Substitutions at the interface of a nanobody and a DUF3006 protein

The starting design was a 124-residue nanobody that sat with its third binding loop, CDR3, against the strands of a DUF3006 domain-containing protein from Planococcus. All structures and binding outcomes described here were computed rather than measured.

Target sequence: MKGILDRIEDDLYAVILVEEEGLELILPANRLPAGSTINSWFNIDAEDGQLAVTLDYETSFIKTKQAEEIMARLRKQKKGSRFKRE

Starting nanobody: QVQLQESGGGLVQTGGSLRLSCKASGRTSSILSMAWSRQAPGKQREFVASISLIRGSTYYSGSVKGRFTVSRDNAKETVYLQMNDLKPEDSAVYYCAAGNFVWSGGLLSWYQYWGRGTQVTVSS

This is the structural model for those sequences.
Amino acid sequence: MKGILDRIEDDLYAVILVEEEGLELILPANRLPAGSTINSWFNIDAEDGQLAVTLDYETSFIKTKQAEEIMARLRKQKKGSRFKRE
Amino acid sequence: QVQLQESGGGLVQTGGSLRLSCKASGRTSSILSMAWSRQAPGKQREFVASISLIRGSTYYSGSVKGRFTVSRDNAKETVYLQMNDLKPEDSAVYYCAAGNFVWSGGLLSWYQYWGRGTQVTVSS
């Protein structure tokens, strides 16, 4: 399954939103893969009978480009709109 | 390394109550949640309830919601399952699990540590 890094709480806990209904996966921030940032996308699965979280560079790139295109279009409308449905 | 030990199982009549305990020992500082699961003979293991050790949030399967309550002690080393209004279909071996994550779904395959289980038998 896939998730997006929504926030870091208390400088200790990463909150990943999984599936469109906003189910939360919380884990220590130091378990995030190197290169993780807010809005990074992850593949989330079981590996050797335990939770595995890996960066999905392809999804992160695609989603970032979609958001940049939407923001560029909306800048002419005086009010930005965020791409929150993703 | 974390060890989990369940206790409090037994025989109880329909409509009765039991309280299960799960004590975690070892390197428990990395544990962020604990969960209860159960397995009846001939059935697959199913999620019952979980509790976040960060925020205290609780999650329940639909089959036990309103009847079972998961809680923790102040030291976060022991988690309890209060089981009320017990029915024969609640009869199972109950297992404690612990993980270094909190998950708001009922997926069991991510939990790292498991106890040996405690038998609960509900008679008619």

Residues are numbered sequentially along each chain, not by an antibody scheme. In CDR3, Val102 and Ser104 formed backbone hydrogen bonds with the target's Ile26 and Glu24, while Phe101, Trp103 and Trp110 covered a nonpolar target surface including Met1, Leu23, Leu25, Ala46 and Leu51. Leu32 of CDR1 and Ile54 of CDR2 rested against the target's Tyr13. Each variant was made from the best design so far, called the parent sequence.

L107T/W110F, when placed in the starting design, shifted predicted binding favorably. The smaller Phe110 kept tryptophan's contacts with the target's Met1, Ala46 and Leu51 and exchanged Ile44 for Leu25. Leu107 had only grazed the target, and Thr107 made no lasting contact. The binder's Ser109 gained backbone hydrogen bonds to the target's Asp48 and Gly49, suggesting a better-seated loop, though either substitution could have been responsible. Both were carried forward.

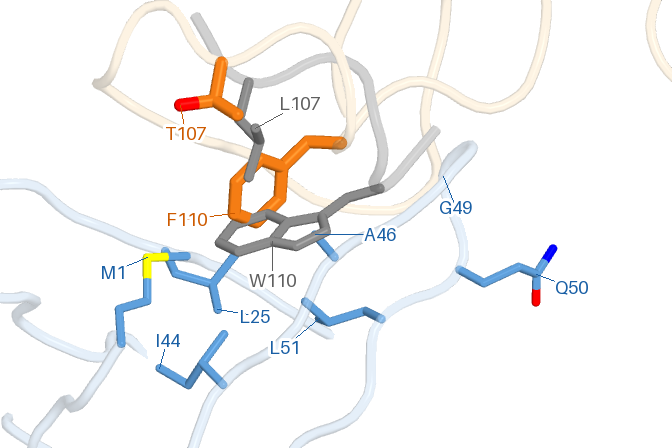
W110F and L107T, with old side chains gray, new ones orange and target residues, including Met1, Leu25, Ala46 and Leu51, blue. Each close-up shows one of several predicted models, with close polar atoms joined by dashes; the discussion ignores those that don't recur across predictions.

Predicted binding after Y59F/S109R/F110H deteriorated sharply. The polar His110 retained only Ala46 from the target patch that phenylalanine had covered. Arg109 formed a salt bridge with the target's Glu21 but gave up serine's hydrogen bonds, and Phe59 lost a marginal contact with the target's Glu24. The new charge pair apparently could not offset these losses.

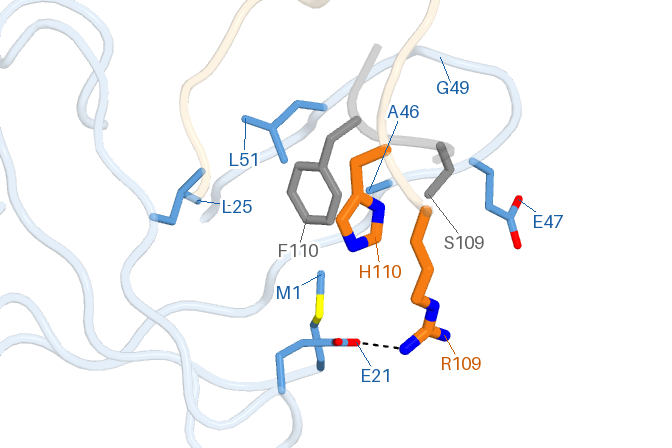
F110H and S109R beside the target's Met1, Glu21, Leu25, Ala46 and Leu51.

Carrying F101Y/V102N/G105H, the nanobody was predicted to bind far more weakly than the parent sequence. Tyr101 kept the target's Leu51 but moved from Leu27 to Arg31, and His105 leaned on the target's Leu23, which glycine had scarcely reached. Asn102 preserved valine's backbone bond and packing with the target's Ile26. Placing polar groups against nonpolar side chains may have been costly even where contacts survived.

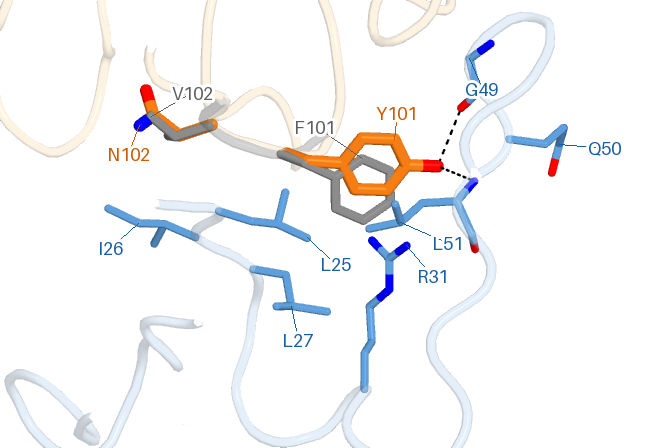
F101Y and V102N with the target's Ile26, Leu27, Arg31 and Leu51.

W103F/F110W, introduced into the parent sequence, shifted modelled binding unfavorably. Phe103 gained the target's Ala46 but no longer reached Val18 or Glu24. Trp110 left the patch occupied by phenylalanine and met only the target's Leu23. The two rings were evidently not interchangeable, probably because each site suited a different shape.

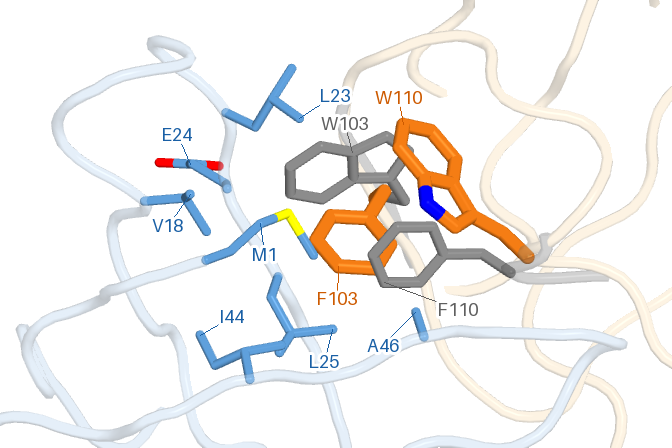
W103F and F110W among the target's Met1, Val18, Leu23, Leu25 and Ala46.

Computed binding after I54Y/S104R fell steeply. Tyr54 kept isoleucine's contact with the target's Tyr13, added Ile26, and hydrogen bonded to Glu9 and Asp10. Arg104 formed a salt bridge with the target's Glu24 but lost serine's hydrogen bonds to that residue's backbone. Close pairing with the strand may have mattered more than the added side-chain interactions.

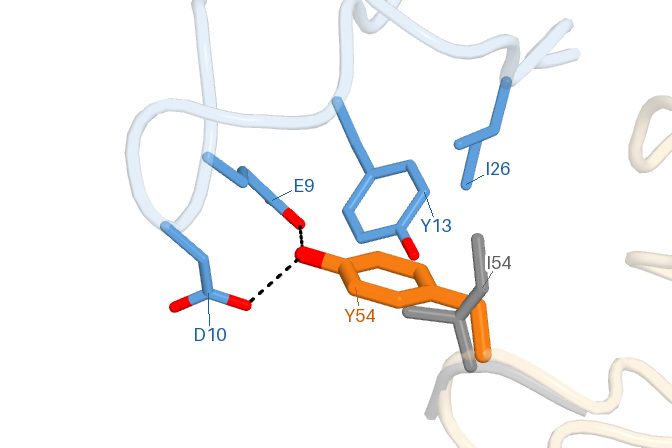
I54Y near the target's Glu9, Asp10, Tyr13 and Ile26.

With L32N/S104V, the nanobody was expected to be a much weaker binder. In the parent sequence, Leu32 lay against the target's Tyr13 and Pro28, and Ser104 bonded to the target's Glu24. The variant could not be placed reliably, so no new contacts could explain the result. Chemically, it had given up a nonpolar side chain at one site and a hydroxyl at the other.

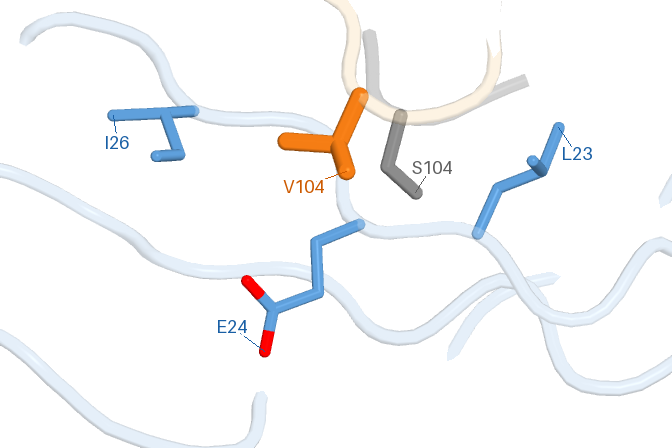
S104V with the target's Leu23, Glu24 and Ile26.

N100D/S109K moved predicted binding in an unfavorable direction. Asp100, like asparagine, only skimmed the target. Lys109 traded serine's hydrogen bonds to the target's Ala46, Asp48 and Gly49 for a salt bridge with Glu21, while the binder's Phe110 slipped off the target's Leu25 and Leu51. Reaching for that charge may have unsettled the neighboring packing.

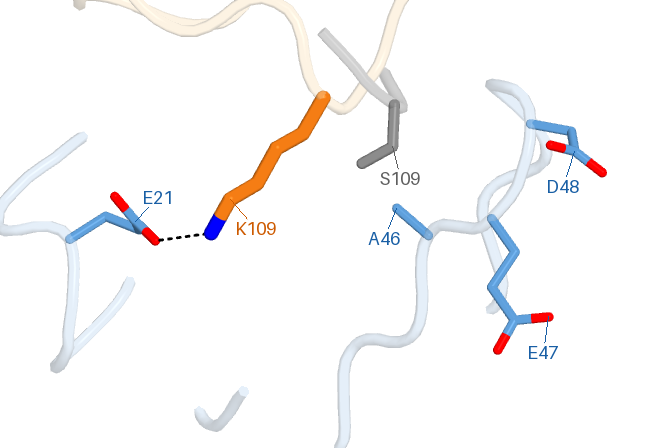
S109K beside the target's Glu21, Ala46, Glu47 and Asp48.

Modelled binding after N100D/S104T remained comparable. Asp100 now formed a salt bridge with the target's Arg31, and Thr104 reproduced serine's hydrogen bonds and packing with the target's Glu24. Threonine's retained hydroxyl probably explained why it was tolerated. With no clear gain, the parent sequence was kept.

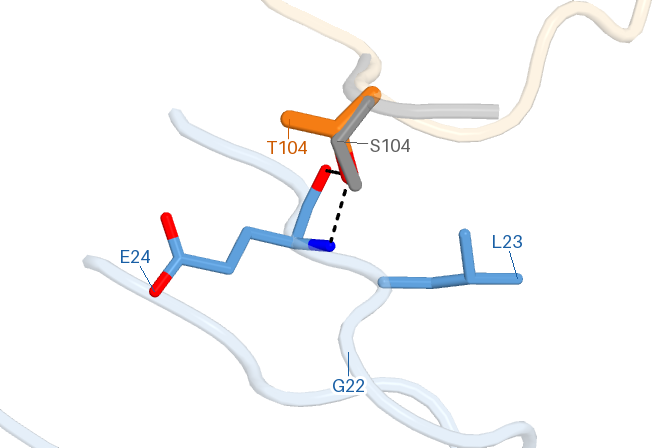
S104T alongside the target's Gly22, Leu23 and Glu24.

Carrying G105N/F110Y, the nanobody was predicted to be a far weaker binder. Asn105 settled against the target's Leu23, but Tyr110 held only the target's Ala46, losing Met1, Leu25 and Leu51. Tyrosine's hydroxyl may have been hard to bury on this nonpolar patch, and replacing the flexible glycine could also have strained the loop.

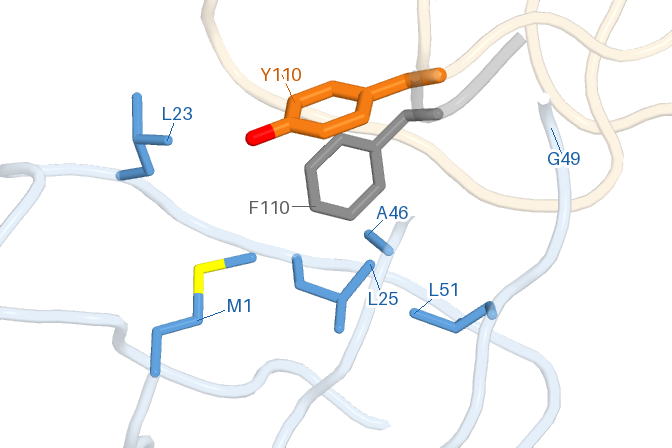
F110Y with the target's Met1, Leu25, Ala46 and Leu51.

I54Y/S109M, when placed in the parent sequence, weakened computed binding. Tyr54 again hydrogen bonded to the target's Glu9 and Asp10. Met109 lay against the target's Ala46 and kept the backbone bond to Gly49, but lost serine's bonds to Ala46 and Asp48. Surface hydrogen bonds compete with water, so those added by tyrosine may have offered little compensation.

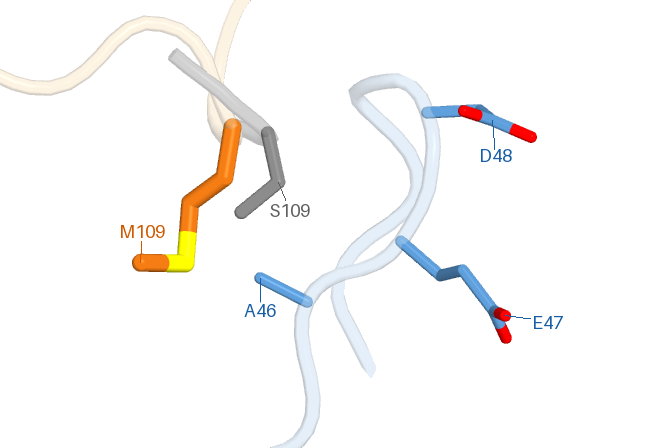
S109M near the target's Ala46, Glu47 and Asp48.

Predicted binding after L32F/R55N improved. Phe32 kept leucine's contact with the target's Pro28 but not with Tyr13. Arg55 had paired with the target's Glu9 while lying close to its positively charged Arg7, whereas the neutral Asn55 only brushed the surface. Elsewhere, the binder's Asn100 gained a backbone hydrogen bond to the target's Arg31, though Phe110 in the same loop lost some packing. Relief of charge repulsion was a plausible cause, but the substitutions were not tested separately. Both entered the parent sequence.

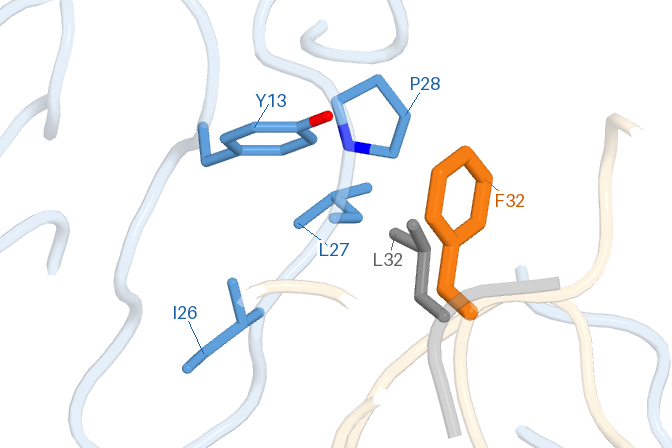
L32F beside the target's Tyr13, Ile26, Leu27 and Pro28.

With G99A/N100D/S109L, the nanobody was expected to bind more strongly than the new parent sequence. Ala99, like glycine, made no lasting contact. Asp100 kept the backbone bond to the target's Arg31 and added a salt bridge to it. Leu109 exchanged serine's backbone bonds for packing against the target's Met1 and Glu21. The binder's Thr107 also reached the target's Leu23, and its Phe110 reached the target's Ile44 and Asp45. Since N100D had brought no gain in earlier combinations, this broader packing probably contributed. All three substitutions were carried forward.

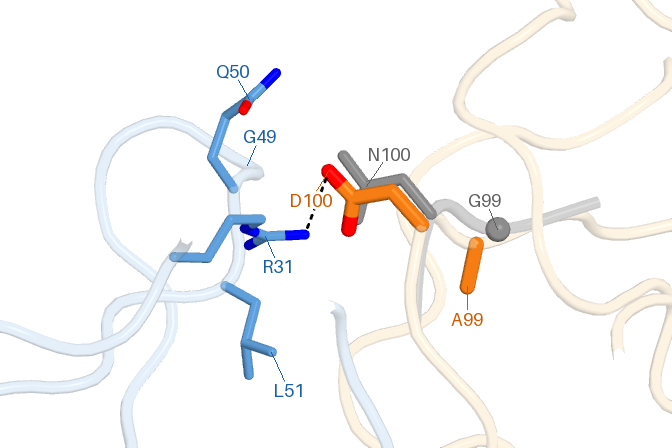
N100D and G99A with the target's Arg31, Gly49, Gln50 and Leu51.

W103E/L109Y/F110L shifted modelled binding very unfavorably. Trp103 had spanned the target's Val18, Glu21 and Leu23 through Leu25, but Glu103 hardly made contact, as might be expected of an acid facing nonpolar and acidic residues. Leu110 only skimmed the patch that phenylalanine had filled, and Tyr109 moved from the target's Met1 and Glu21 to Ala46. Much of the hydrophobic center of the interface appeared to be lost.

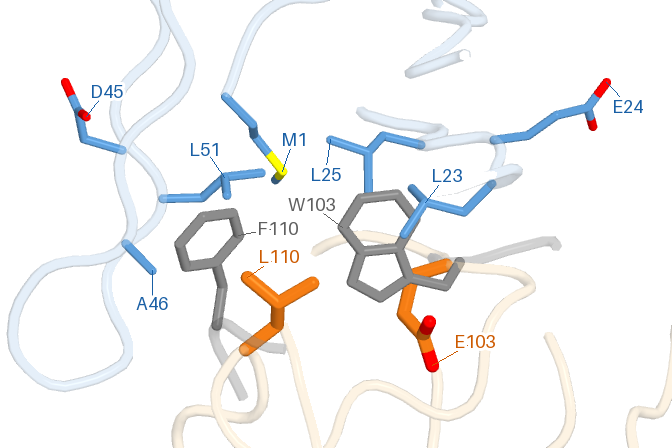
F110L and W103E among the target's Met1, Leu23, Glu24, Leu25 and Ala46.

Computed binding after I54V/S104I/T107Q deteriorated greatly. Val54 still met the target's Tyr13, but Gln107 lost threonine's contact with the target's Leu23. Ile104 kept the backbone pairing with the target's Glu24 but lacked serine's additional hydrogen bond to that backbone. Together with the arginine, valine and threonine variants, this suggested a need for a small hydroxyl-bearing side chain at binder position 104.

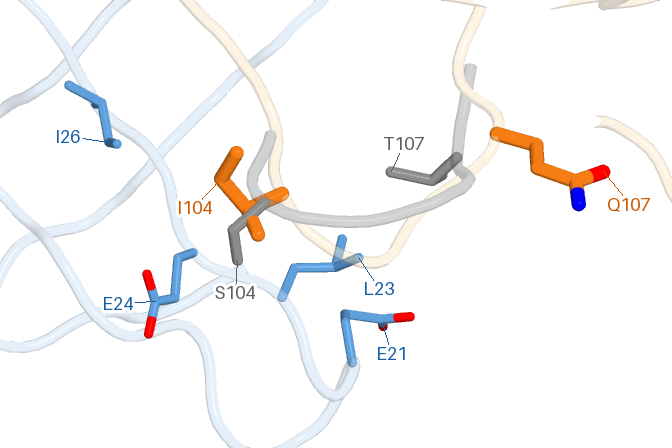
S104I and T107Q alongside the target's Glu21, Leu23, Glu24 and Ile26.

Carrying G105E/F110L, the nanobody was predicted to bind much more weakly. Leu110 retained the target's Met1 and Ala46 but lost Ile44, Asp45 and Leu51, suggesting that hydrophobicity alone could not replace a broad, flat ring. Glu105 lay against the target's Leu23, where its charge may have been unwelcome near the target's Glu21 and Glu24.

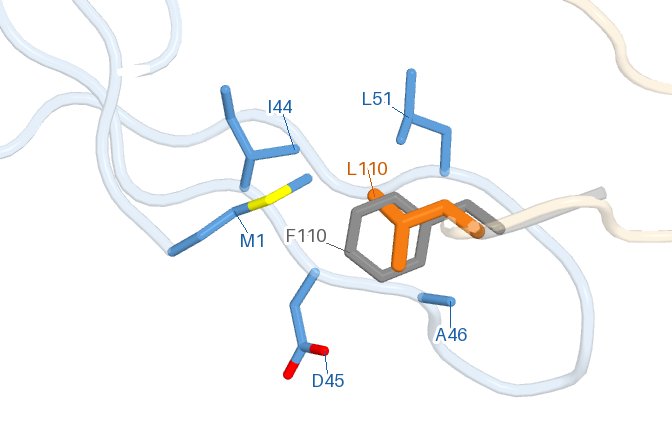
F110L with the target's Met1, Ile44, Asp45, Ala46 and Leu51.

I54L/T107K, introduced into the parent sequence, lowered predicted binding. Leu54 preserved the contact with the target's Tyr13, while Lys107 kept the target's Leu23 and added a salt bridge and hydrogen bond to Glu21. The binder's Phe110 lost the target's Ile44, but otherwise the contacts did not explain the decline.

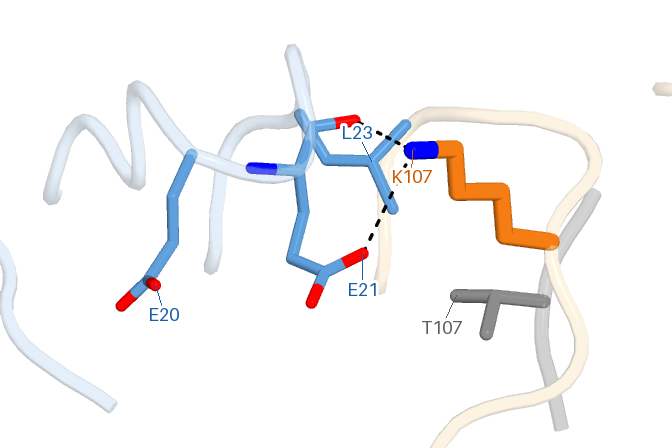
T107K near the target's Glu20, Glu21 and Leu23.

The best design overall therefore carried L32F/R55N/G99A/N100D/L107T/S109L/W110F. Its interface was modelled with confidence, and its predicted binding was far better than that of the starting design.

Final nanobody: QVQLQESGGGLVQTGGSLRLSCKASGRTSSIFSMAWSRQAPGKQREFVASISLINGSTYYSGSVKGRFTVSRDNAKETVYLQMNDLKPEDSAVYYCAAADFVWSGGTLLFYQYWGRGTQVTVSS

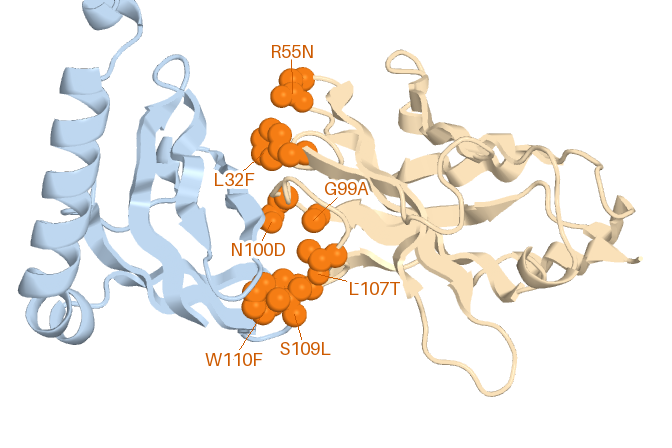
The final complex, with the target pale blue, the binder pale orange and side chains that differ from the start shown as orange spheres.

Because substitutions always came in groups, preferences at single positions remained inferences. The predictions favored a CDR3 that paired its backbone with the target's Glu24 and Ile26, using valine at binder position 102 and serine or threonine at 104, and that covered the adjoining nonpolar surface with Phe101, Trp103 and Phe110. Around this center, they favored the binder's Thr107 and Leu109 for further packing, Asp100 opposite the target's Arg31, Phe32 and Ile54 against the target's Pro28 and Tyr13, and a neutral residue at binder position 55.

The predictions argued against polar replacements in the binder's hydrophobic center, anything tried other than phenylalanine at 110, loss of the hydroxyl at 104 and, less certainly, replacement of Gly105 or Ile54. Every variant that added lysine or arginine to reach the target's Glu21 or Glu24 was predicted to bind more weakly despite forming the salt bridge. On this surface, the predictions favored backbone pairing and well-fitted aromatic packing over added positive charge.